The target is a bacterial PilZ domain-containing protein. Its site consists mainly of β-strands, which display aromatic side chains among serines and threonines, together with neighboring loops. The binder is a nanobody of 115 residues.

Target sequence: MLREKRRFTRVEINLFVSIYLYQIETYRTGWLANISTGGCFLPLDGEFTVGEECHLTITVGEGLETDTFSVSGQVVRIDSSGVGIQFHNDSEQQNQKLEKIISQHASSS

Starting binder sequence: QVQLVESGGGLVQAGGSLRLSCAASGFIFRNIVLYWYRQAPGKEREWVAAIDVGSGRIEYADSVKGRFTISRDNAKNTVYLQMNSLKPEDTAVYYCYVPMREEYWGQGTQVTVSA

This is the structural model for those sequences.
């Protein structure tokens, strides 16, 4: 997956994620394909609905540091390769955590 | 109504074993993803392991792979964390956590590993 030019810089990343879908009240689990400070893409199959609100918990499986990040968002794209999520990203603290995750994993791509 | 209760903590010698339990009541148990976290004194809370109770998918933090095993008992609505080859660095309060629309945390159970 190449870096996509949008409002936010995206990086390829392979981290475990759980996504809780509010409307159907269940989870999907899998791996991220890419992430930016504004959203992510998940190569997951299943029933998704554009506009559905969700809660993502992204785990970083390295070391003894705090390595889980939670963010709410919305399904904004569904295609044959997966699902795109836009984060409800309203805080500088959230942006700083996302940038840290991105920078830590961009160097290992 | 929704409740997470950890148990099974205690004092153990290095190299020993403990099994923690997280009883998850008020959930549709097969529809949760449950995380174990731990927090040592003066440190930030860190992730240990996760299980998607429905699918059985399991993930571990690198620091515990090969030593800890997460499992479930659907009849008891309980997730277990079997901790083997314990080290003093594993000393912490262990929490279970379920992230839905709301984030649900247990009260924690203390694990102390003496040298």
């Amino acid at each position: 997956m190449l870096r996509e030019k949008r409002r936010f810089t995206r990086v390829e990343i392979n981290l475990f994620v759980s996504i809780y879908l509010y409307q159907i009240e269940t989870y999907r689990t899998g791996w991220l394909a890419n992430i930016s400070t504004g959203g992510c893409f998940l190569p997951l199959d299943g029933e998704f609905t554009v506009g559905e609100e969700c809660h993502l918990t992204i785990t970083v499986g390295e070391g003894l540091e705090t390595d889980t990040f939670s963010v709410s968002g919305q399904v904004v794209r569904i295609d044959s390769s997966g699902v795109g999520i836009q984060f409800h990203n309203d805080s500088e603290q959230q942006n700083q955590k996302l940038e840290k995750i991105i920078s830590q994993h961009a160097s290992s791509s | 109504q929704v409740q997470l209760v950890e148990s099974g903590g205690g004092l153990v010698q290095a190299g020993g074993s403990l099994r923690l339990s997280c009883a998850a009541s008020g959930f549709i148990f097969r529809n949760i993803v449950l995380y174990w976290y731990r927090q040592a004194p003066g440190k930030e809370r860190e992730w240990v392991a996760a299980i998607d109770v429905g699918s059985g998918r399991i993930e571990y933090a690198d620091s515990v792979k090969g030593r800890f095993t997460i499992s479930r008992d659907n009849a008891k609505n309980t997730v277990y964390l079997q901790m083997n080859s314990l080290k003093p660095e594993d000393t912490a309060v262990y929490y279970c956590y379920v992230p839905m629309r709301e984030e649900y945390w247990g009260q924690g159970t203390q694990v102390t590993v003496s040298a």

Every structure and outcome here is a computed view of the interface, not a laboratory result. Residues are numbered sequentially along each chain, without an antibody numbering scheme.

The starting binder reaches the target with its three variable loops, CDR1, CDR2 and CDR3, and with framework residues including Tyr37 and Trp47. It serves as the first running best, and each design is made from the running best and compared with it.

## Design 1: positions 53 and 58

The binder receives isoleucine in place of Val53 and threonine in place of Ile58, and its predicted affinity falls sharply. Neither original CDR2 residue is in steady contact with the target, and the variant cannot be placed reliably, so the contacts do not explain the loss. The starting design remains the running best.

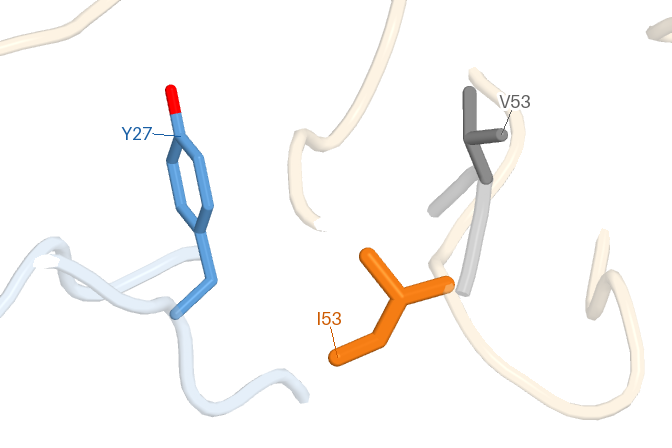
Isoleucine (orange) in place of Val53 (gray), overlaid on the earlier pose, with target Tyr27 (blue). Only one of the repeated predictions is pictured each time, with dashes for its possible hydrogen bonds; the description keeps to bonds found in a majority of the models.

## Design 2: positions 97 and 100

With phenylalanine in place of Tyr97 and leucine in place of Met100, the modelled grip on the target is much looser. In CDR3, Tyr97 hydrogen-bonds to target Ser70, while Met100 lies against target Tyr20 and Tyr27. Phenylalanine lacks the hydroxyl, and branched leucine may fit the rings less well than flexible methionine. Neither effect is isolated, and the pair is dropped.

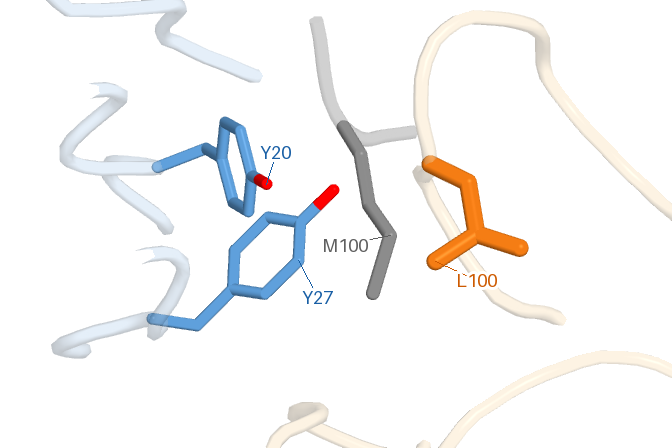
Leucine in place of Met100, with target Tyr20 and Tyr27.

## Design 3: positions 32 and 99

Binding with methionine in place of Ile32 and tyrosine in place of Pro99 is predicted to be far weaker. Ile32 of CDR1 only grazes target Tyr27, whereas Pro99 of CDR3 hydrogen-bonds to it through the backbone and rests on target Thr57. Losing proline's ring may relax a useful loop shape, although no dependable pose confirms this. Neither substitution is kept.

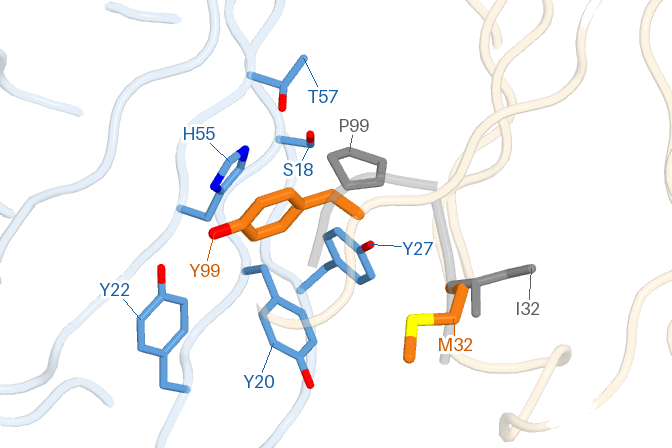
Tyrosine in place of Pro99 and methionine in place of Ile32, overlaid on the earlier pose near target Tyr27 and Thr57.

## Design 4: positions 32 and 35

This variant has glutamate in place of Ile32 and valine in place of Tyr35, and the computed verdict is strongly destabilizing for binding. Tyr35 of CDR1 hydrogen-bonds to target Ser18 and packs against target Thr57. Valine has neither its reach nor its hydroxyl, and glutamate brings charge to a nonpolar position. Either could explain why the variant finds no clear pose, and both are discarded.

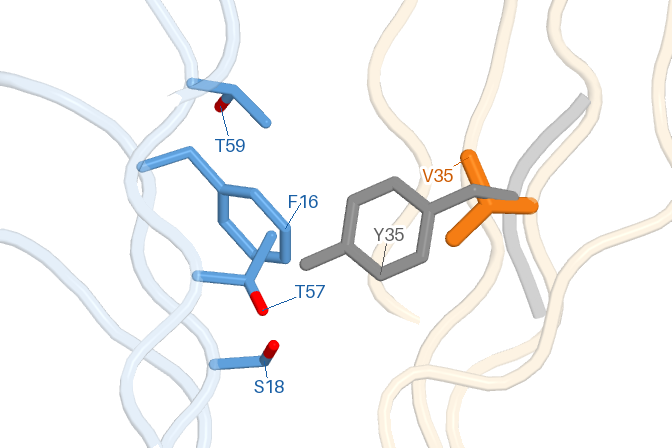
Valine in place of Tyr35, overlaid on the earlier pose, with target Phe16, Ser18, Thr57 and Thr59.

## Design 5: positions 32 and 99

Carrying proline in place of Ile32 and isoleucine in place of Pro99, the modelled complex appears far less stable than the running best. The substitutions add a backbone constraint to CDR1 and remove one from CDR3, both beside target Tyr27. Altered loop shapes are a plausible cause, but the new contacts are uncertain. The starting design stands.

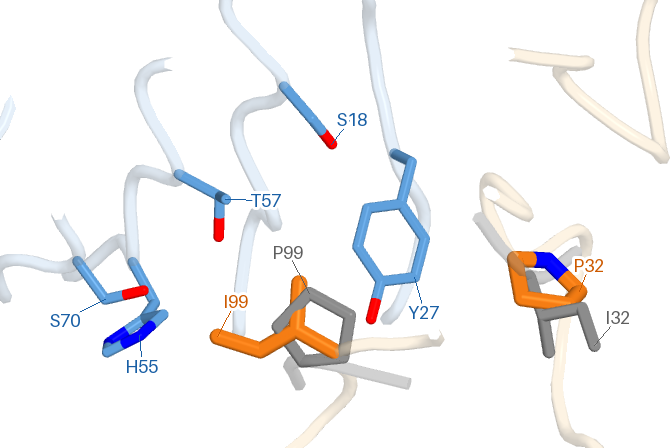
Isoleucine in place of Pro99 and proline in place of Ile32, near target Ser18, Tyr27 and Thr57.

## Design 6: positions 34 and 58

Methionine in place of Leu34, together with threonine in place of Ile58, is predicted to reduce affinity greatly. Neither original residue touches the target consistently, so contacts offer no explanation. Thr58 also appears in design 1, which hints that Ile58 supports the binder's own structure, but it is not tested alone. The pair is set aside.

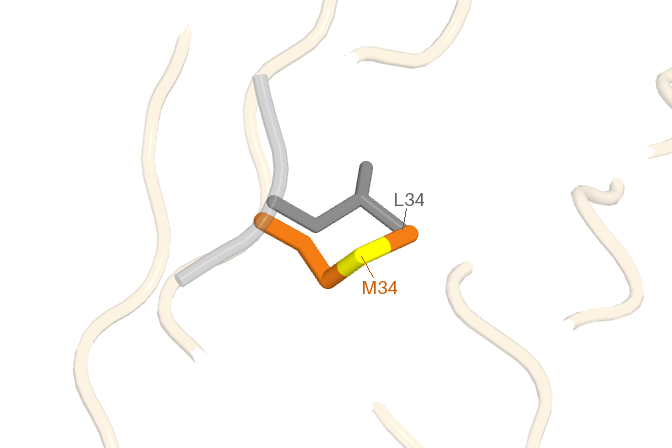
Methionine in place of Leu34, with no target residue close enough to draw.

## Design 7: positions 32 and 33

The binder is modified with methionine in place of Ile32 and isoleucine in place of Val33, and its computed affinity drops steeply. Val33 of CDR1 sits against target Ser18 and Tyr27, where an extra carbon may be hard to accommodate. The variant has no trustworthy pose, and the change at 32 could equally be responsible. Neither is carried forward.

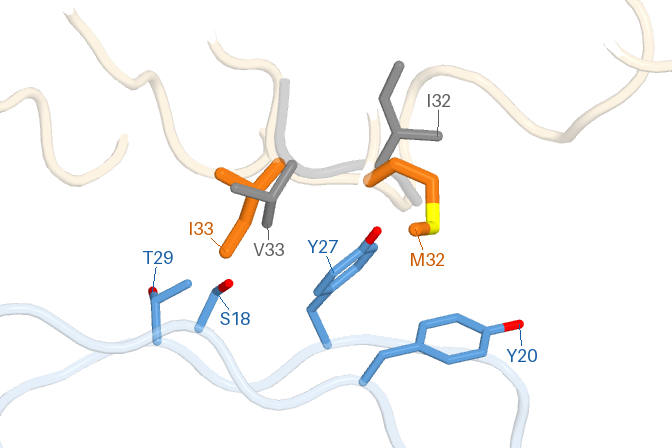
Isoleucine in place of Val33 and methionine in place of Ile32, overlaid on the earlier pose near target Ser18 and Tyr27.

## Design 8: positions 32 and 103

With leucine in place of Ile32 and valine in place of Glu103, the predicted grip is far looser than before. Glu103 of CDR3 lies against target His55 and hydrogen-bonds to it, a natural pairing of carboxylate and imidazole. Valine cannot make that bond, which may contribute alongside the change near target Tyr27. The running best is unchanged.

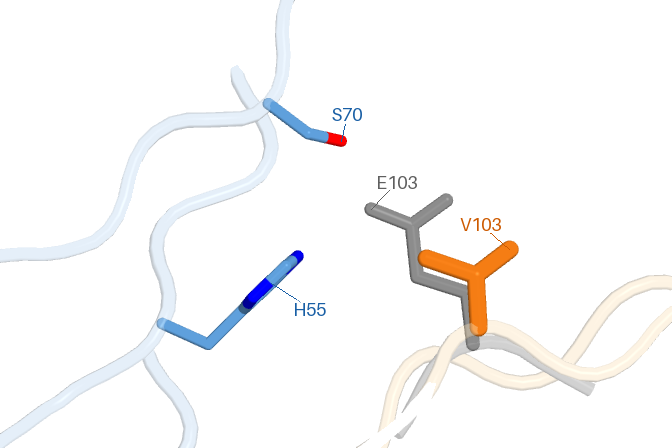
Valine in place of Glu103, overlaid on the earlier pose, with target His55 and Ser70.

## Design 9: positions 52 and 97

Binding with threonine in place of Asp52 and histidine in place of Tyr97 is expected to be much weaker. Asp52 of CDR2 touches and hydrogen-bonds to target Thr29, and neutral threonine may be a poorer acceptor. Histidine also shortens the side chain that reaches target Ser70. No reliable pose shows what either new residue does, and the design is dropped.

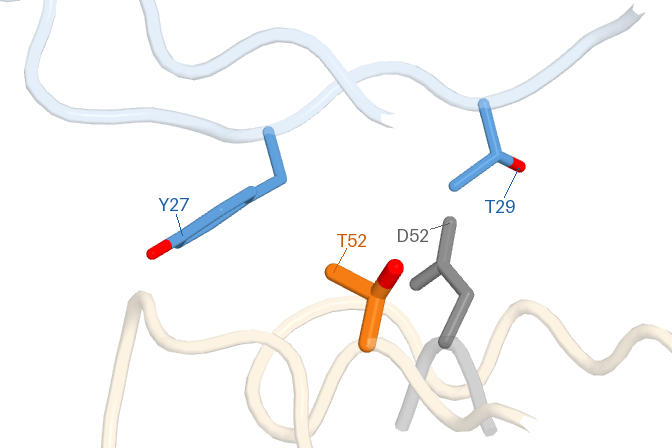
Threonine in place of Asp52, with target Tyr27 and Thr29.

## Design 10: positions 99 and 101

The substitutions are valine in place of Pro99 and tyrosine in place of Arg101, and the predicted effect on binding is severely destabilizing. Arg101 of CDR3 leans on target Tyr22, a contact that a rigid ring might not reproduce. As in designs 3 and 5, the proline beside target Tyr27 and Thr57 is lost and the pose becomes uncertain. Both original residues stay.

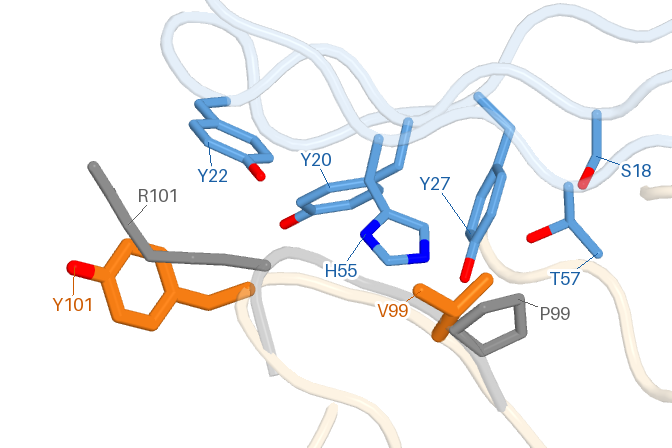
Tyrosine in place of Arg101 and valine in place of Pro99, overlaid on the earlier pose near target Tyr22, Tyr27 and Thr57.

## Design 11: positions 59 and 98

Carrying methionine in place of Glu59 and isoleucine in place of Val98, the modelled complex appears more stable than the running best. Met59 of CDR2 packs against target Phe16 and Trp31, as glutamate does, while position 98 of CDR3 still only brushes target Tyr27. An uncharged, polarizable chain probably suits the aromatic patch better than a carboxylate, though the gain belongs to the pair.

Elsewhere, binder Glu46 meets target Thr66, binder Trp47 leaves target Asp67, and binder Arg57 stops packing against target Phe16 and Thr29. This design becomes the running best.

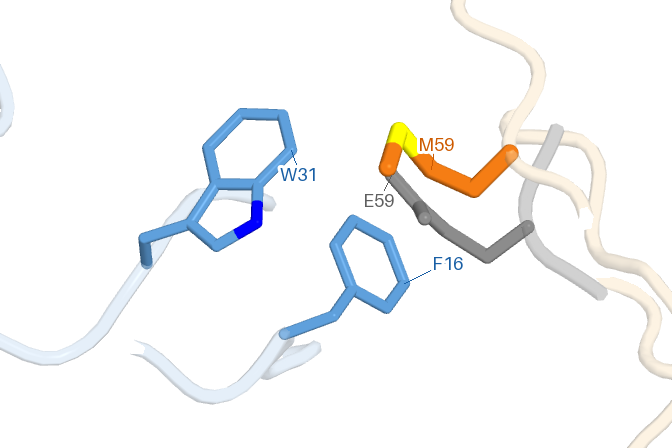
Methionine in place of Glu59, with target Phe16 and Trp31.

## Design 12: positions 32 and 103

Valine in place of Ile32, with arginine in place of Glu103, is predicted to lower affinity markedly. In the new running best, Glu103 hydrogen-bonds to target His55 and Ser70. Arginine is longer, oppositely charged and a hydrogen-bond donor, so it is unlikely to fill that role. Position 32 again changes too, leaving the cause open. Neither substitution is retained.

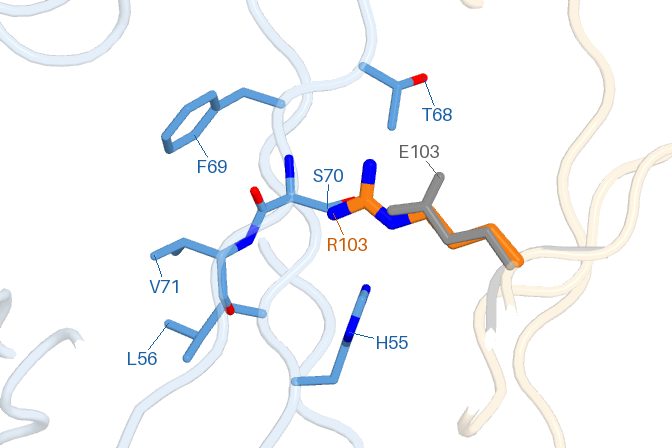
Arginine in place of Glu103, overlaid on the earlier pose near target His55, Thr68 and Ser70.

## Design 13: positions 97 and 98

The binder takes threonine in place of Tyr97 and aspartate in place of Ile98, and its expected affinity plunges. Tyr97 here lies against target Thr68 as well as bonding to target Ser70, and threonine is probably too short to do the same. Ile98 scarcely meets the target, so aspartate may instead disturb the binder's own packing. The pose is unresolved, and design 11 remains the running best.

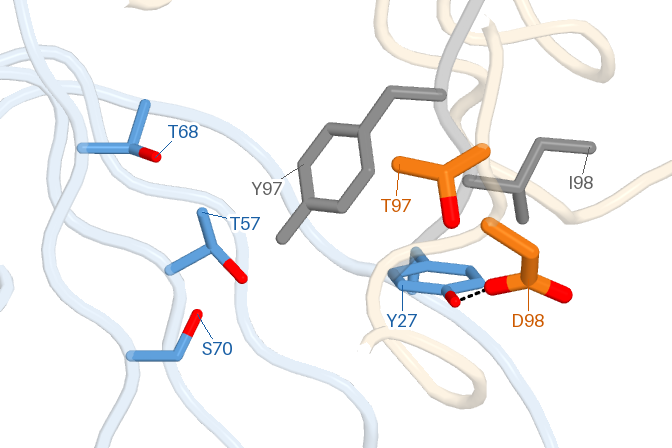
Threonine in place of Tyr97 and aspartate in place of Ile98, with target Tyr27, Thr57, Thr68 and Ser70.

## Design 14: positions 99 and 103

With serine in place of Pro99 and tryptophan in place of Glu103, the computed grip is much looser. Serine frees the backbone beside target Tyr27 and Thr57, while tryptophan puts a bulky ring where a carboxylate engages target His55 and Ser70. Either could unsettle CDR3, and no convincing pose emerges. Both are discarded.

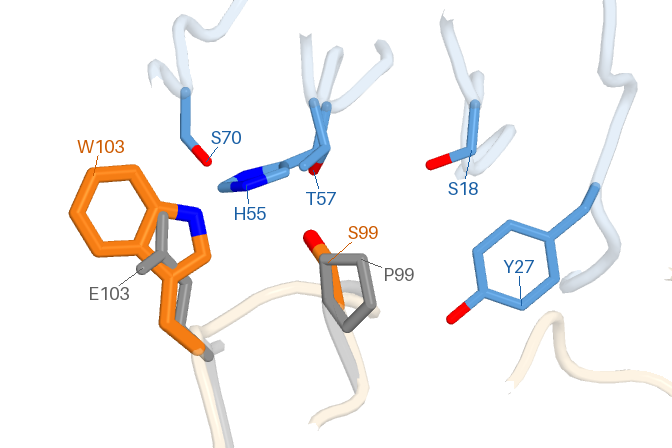
Serine in place of Pro99 and tryptophan in place of Glu103, overlaid on the earlier pose near target Tyr27, His55, Thr57 and Ser70.

## Design 15: positions 32 and 100

Binding with proline in place of Ile32 and phenylalanine in place of Met100 is predicted to be far weaker. Met100 packs against target Tyr20 and Tyr27 and bonds through its backbone to target His55. Phe100 keeps target Tyr20 and reaches target Tyr22, but gives up the other interactions, and binder Glu103 no longer packs against target His55.

Pro32 now rests on target Tyr27, binder Trp47 replaces Glu46 against target Thr66 and adds a backbone bond, and binder Asp62 moves clear of the like-charged target Glu62. These gains apparently fail to offset the disruption around CDR3 or any strain from the proline. Design 11 stands.

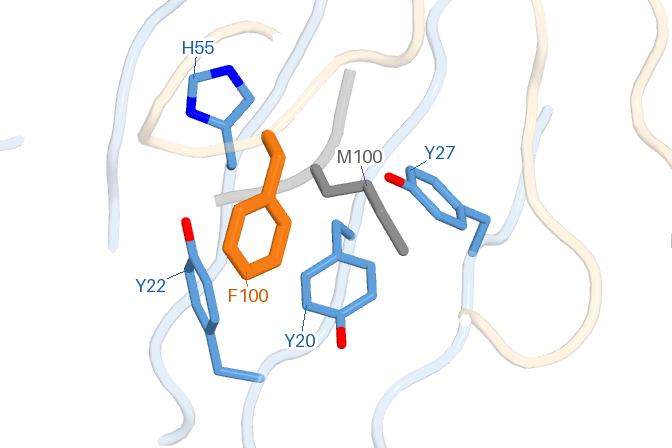
Phenylalanine in place of Met100, with target Tyr20, Tyr22, Tyr27 and His55.

## Design 16: positions 57 and 97

This variant has tyrosine in place of Arg57 and histidine in place of Tyr97, and the computed verdict is stabilizing for binding. Arg57 of CDR2 bonds to the backbone of target Thr29 and touches target Trp31. Tyr57 forgoes that bond and lies against both Phe16 and Trp31 of the target. His97 makes no lasting contact, so the old bond to target Ser70 is dispensable here. Aromatic packing is a plausible source of the gain, although the substitutions are not separated.

Binder Tyr35 also shifts from target Phe16 to Thr68, and binder Trp47 gains target Thr66 and Asp67. Binder Met59 leaves target Trp31, and binder Glu46 leaves target Thr66. This design becomes the running best.

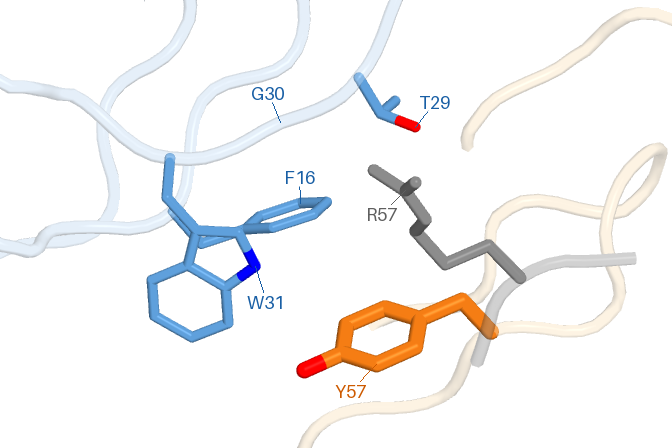
Tyrosine in place of Arg57, with target Phe16, Thr29, Gly30 and Trp31.

## Design 17: positions 35 and 99

Carrying phenylalanine in place of Tyr35 and isoleucine in place of Pro99, the modelled complex appears far less stable than the running best. Phenylalanine keeps the ring that meets target Thr57 and Thr68 but lacks the hydroxyl for target Ser18. Losing proline may also reshape CDR3. The variant cannot be positioned with confidence, and neither substitution is kept.

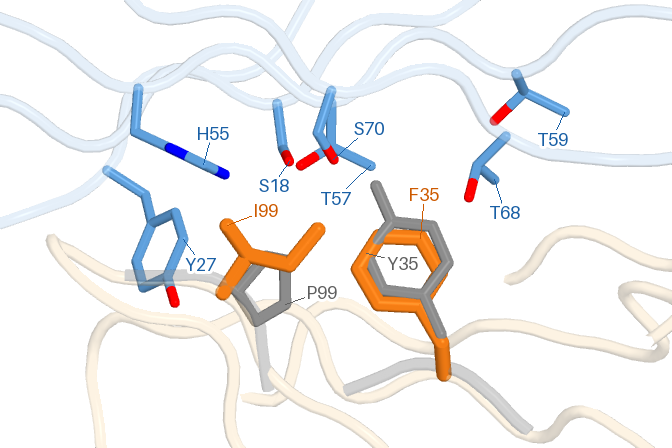
Isoleucine in place of Pro99 and phenylalanine in place of Tyr35, overlaid on the earlier pose near target Ser18, Tyr27, Thr57 and Thr68.

## The overall best

Design 16 is the overall best, carrying Tyr57, Met59, His97 and Ile98. It is predicted to bind far better than the starting design, and its interface is modelled with moderate confidence.

Final binder sequence: QVQLVESGGGLVQAGGSLRLSCAASGFIFRNIVLYWYRQAPGKEREWVAAIDVGSGYIMYADSVKGRFTISRDNAKNTVYLQMNSLKPEDTAVYYCHIPMREEYWGQGTQVTVSA

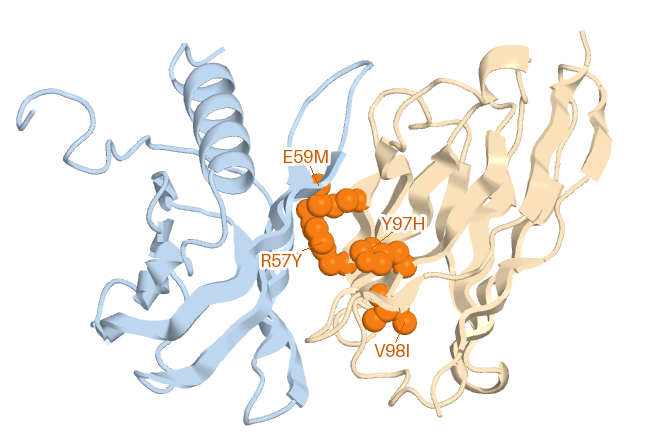
The final complex, with the target pale blue, the binder pale orange and the side chains that differ from the start as orange spheres.

## What the target wants from a binder

Over target Phe16 and Trp31, the predictions favor uncharged side chains: an aromatic ring at binder position 57 and a flexible nonpolar chain at 59. In CDR3 they favor proline at 99 beside target Tyr27 and Thr57, methionine at 100 against target Tyr20 and Tyr27, arginine at 101 on target Tyr22, and glutamate at 103 for target His55 and Ser70. Histidine at 97 and isoleucine at 98 are accommodated with little direct contact.

The favored binder also retains compact Val33, the Tyr35 hydroxyl for target Ser18, and the Asp52 carboxylate for target Thr29, while its Asn31 bonds to target Glu25 and Thr26. Its framework contributes Tyr37 and Trp47, whose rings together cover target Thr59 and Thr66 through Thr68.

The predictions disfavor replacing binder Pro99, Glu103, Tyr35 or Met100. They also counsel caution at Ile32 and Ile58, where every design with a substitution fares much worse despite little or no original contact. Because all substitutions come in pairs, each of these single-position preferences remains an inference.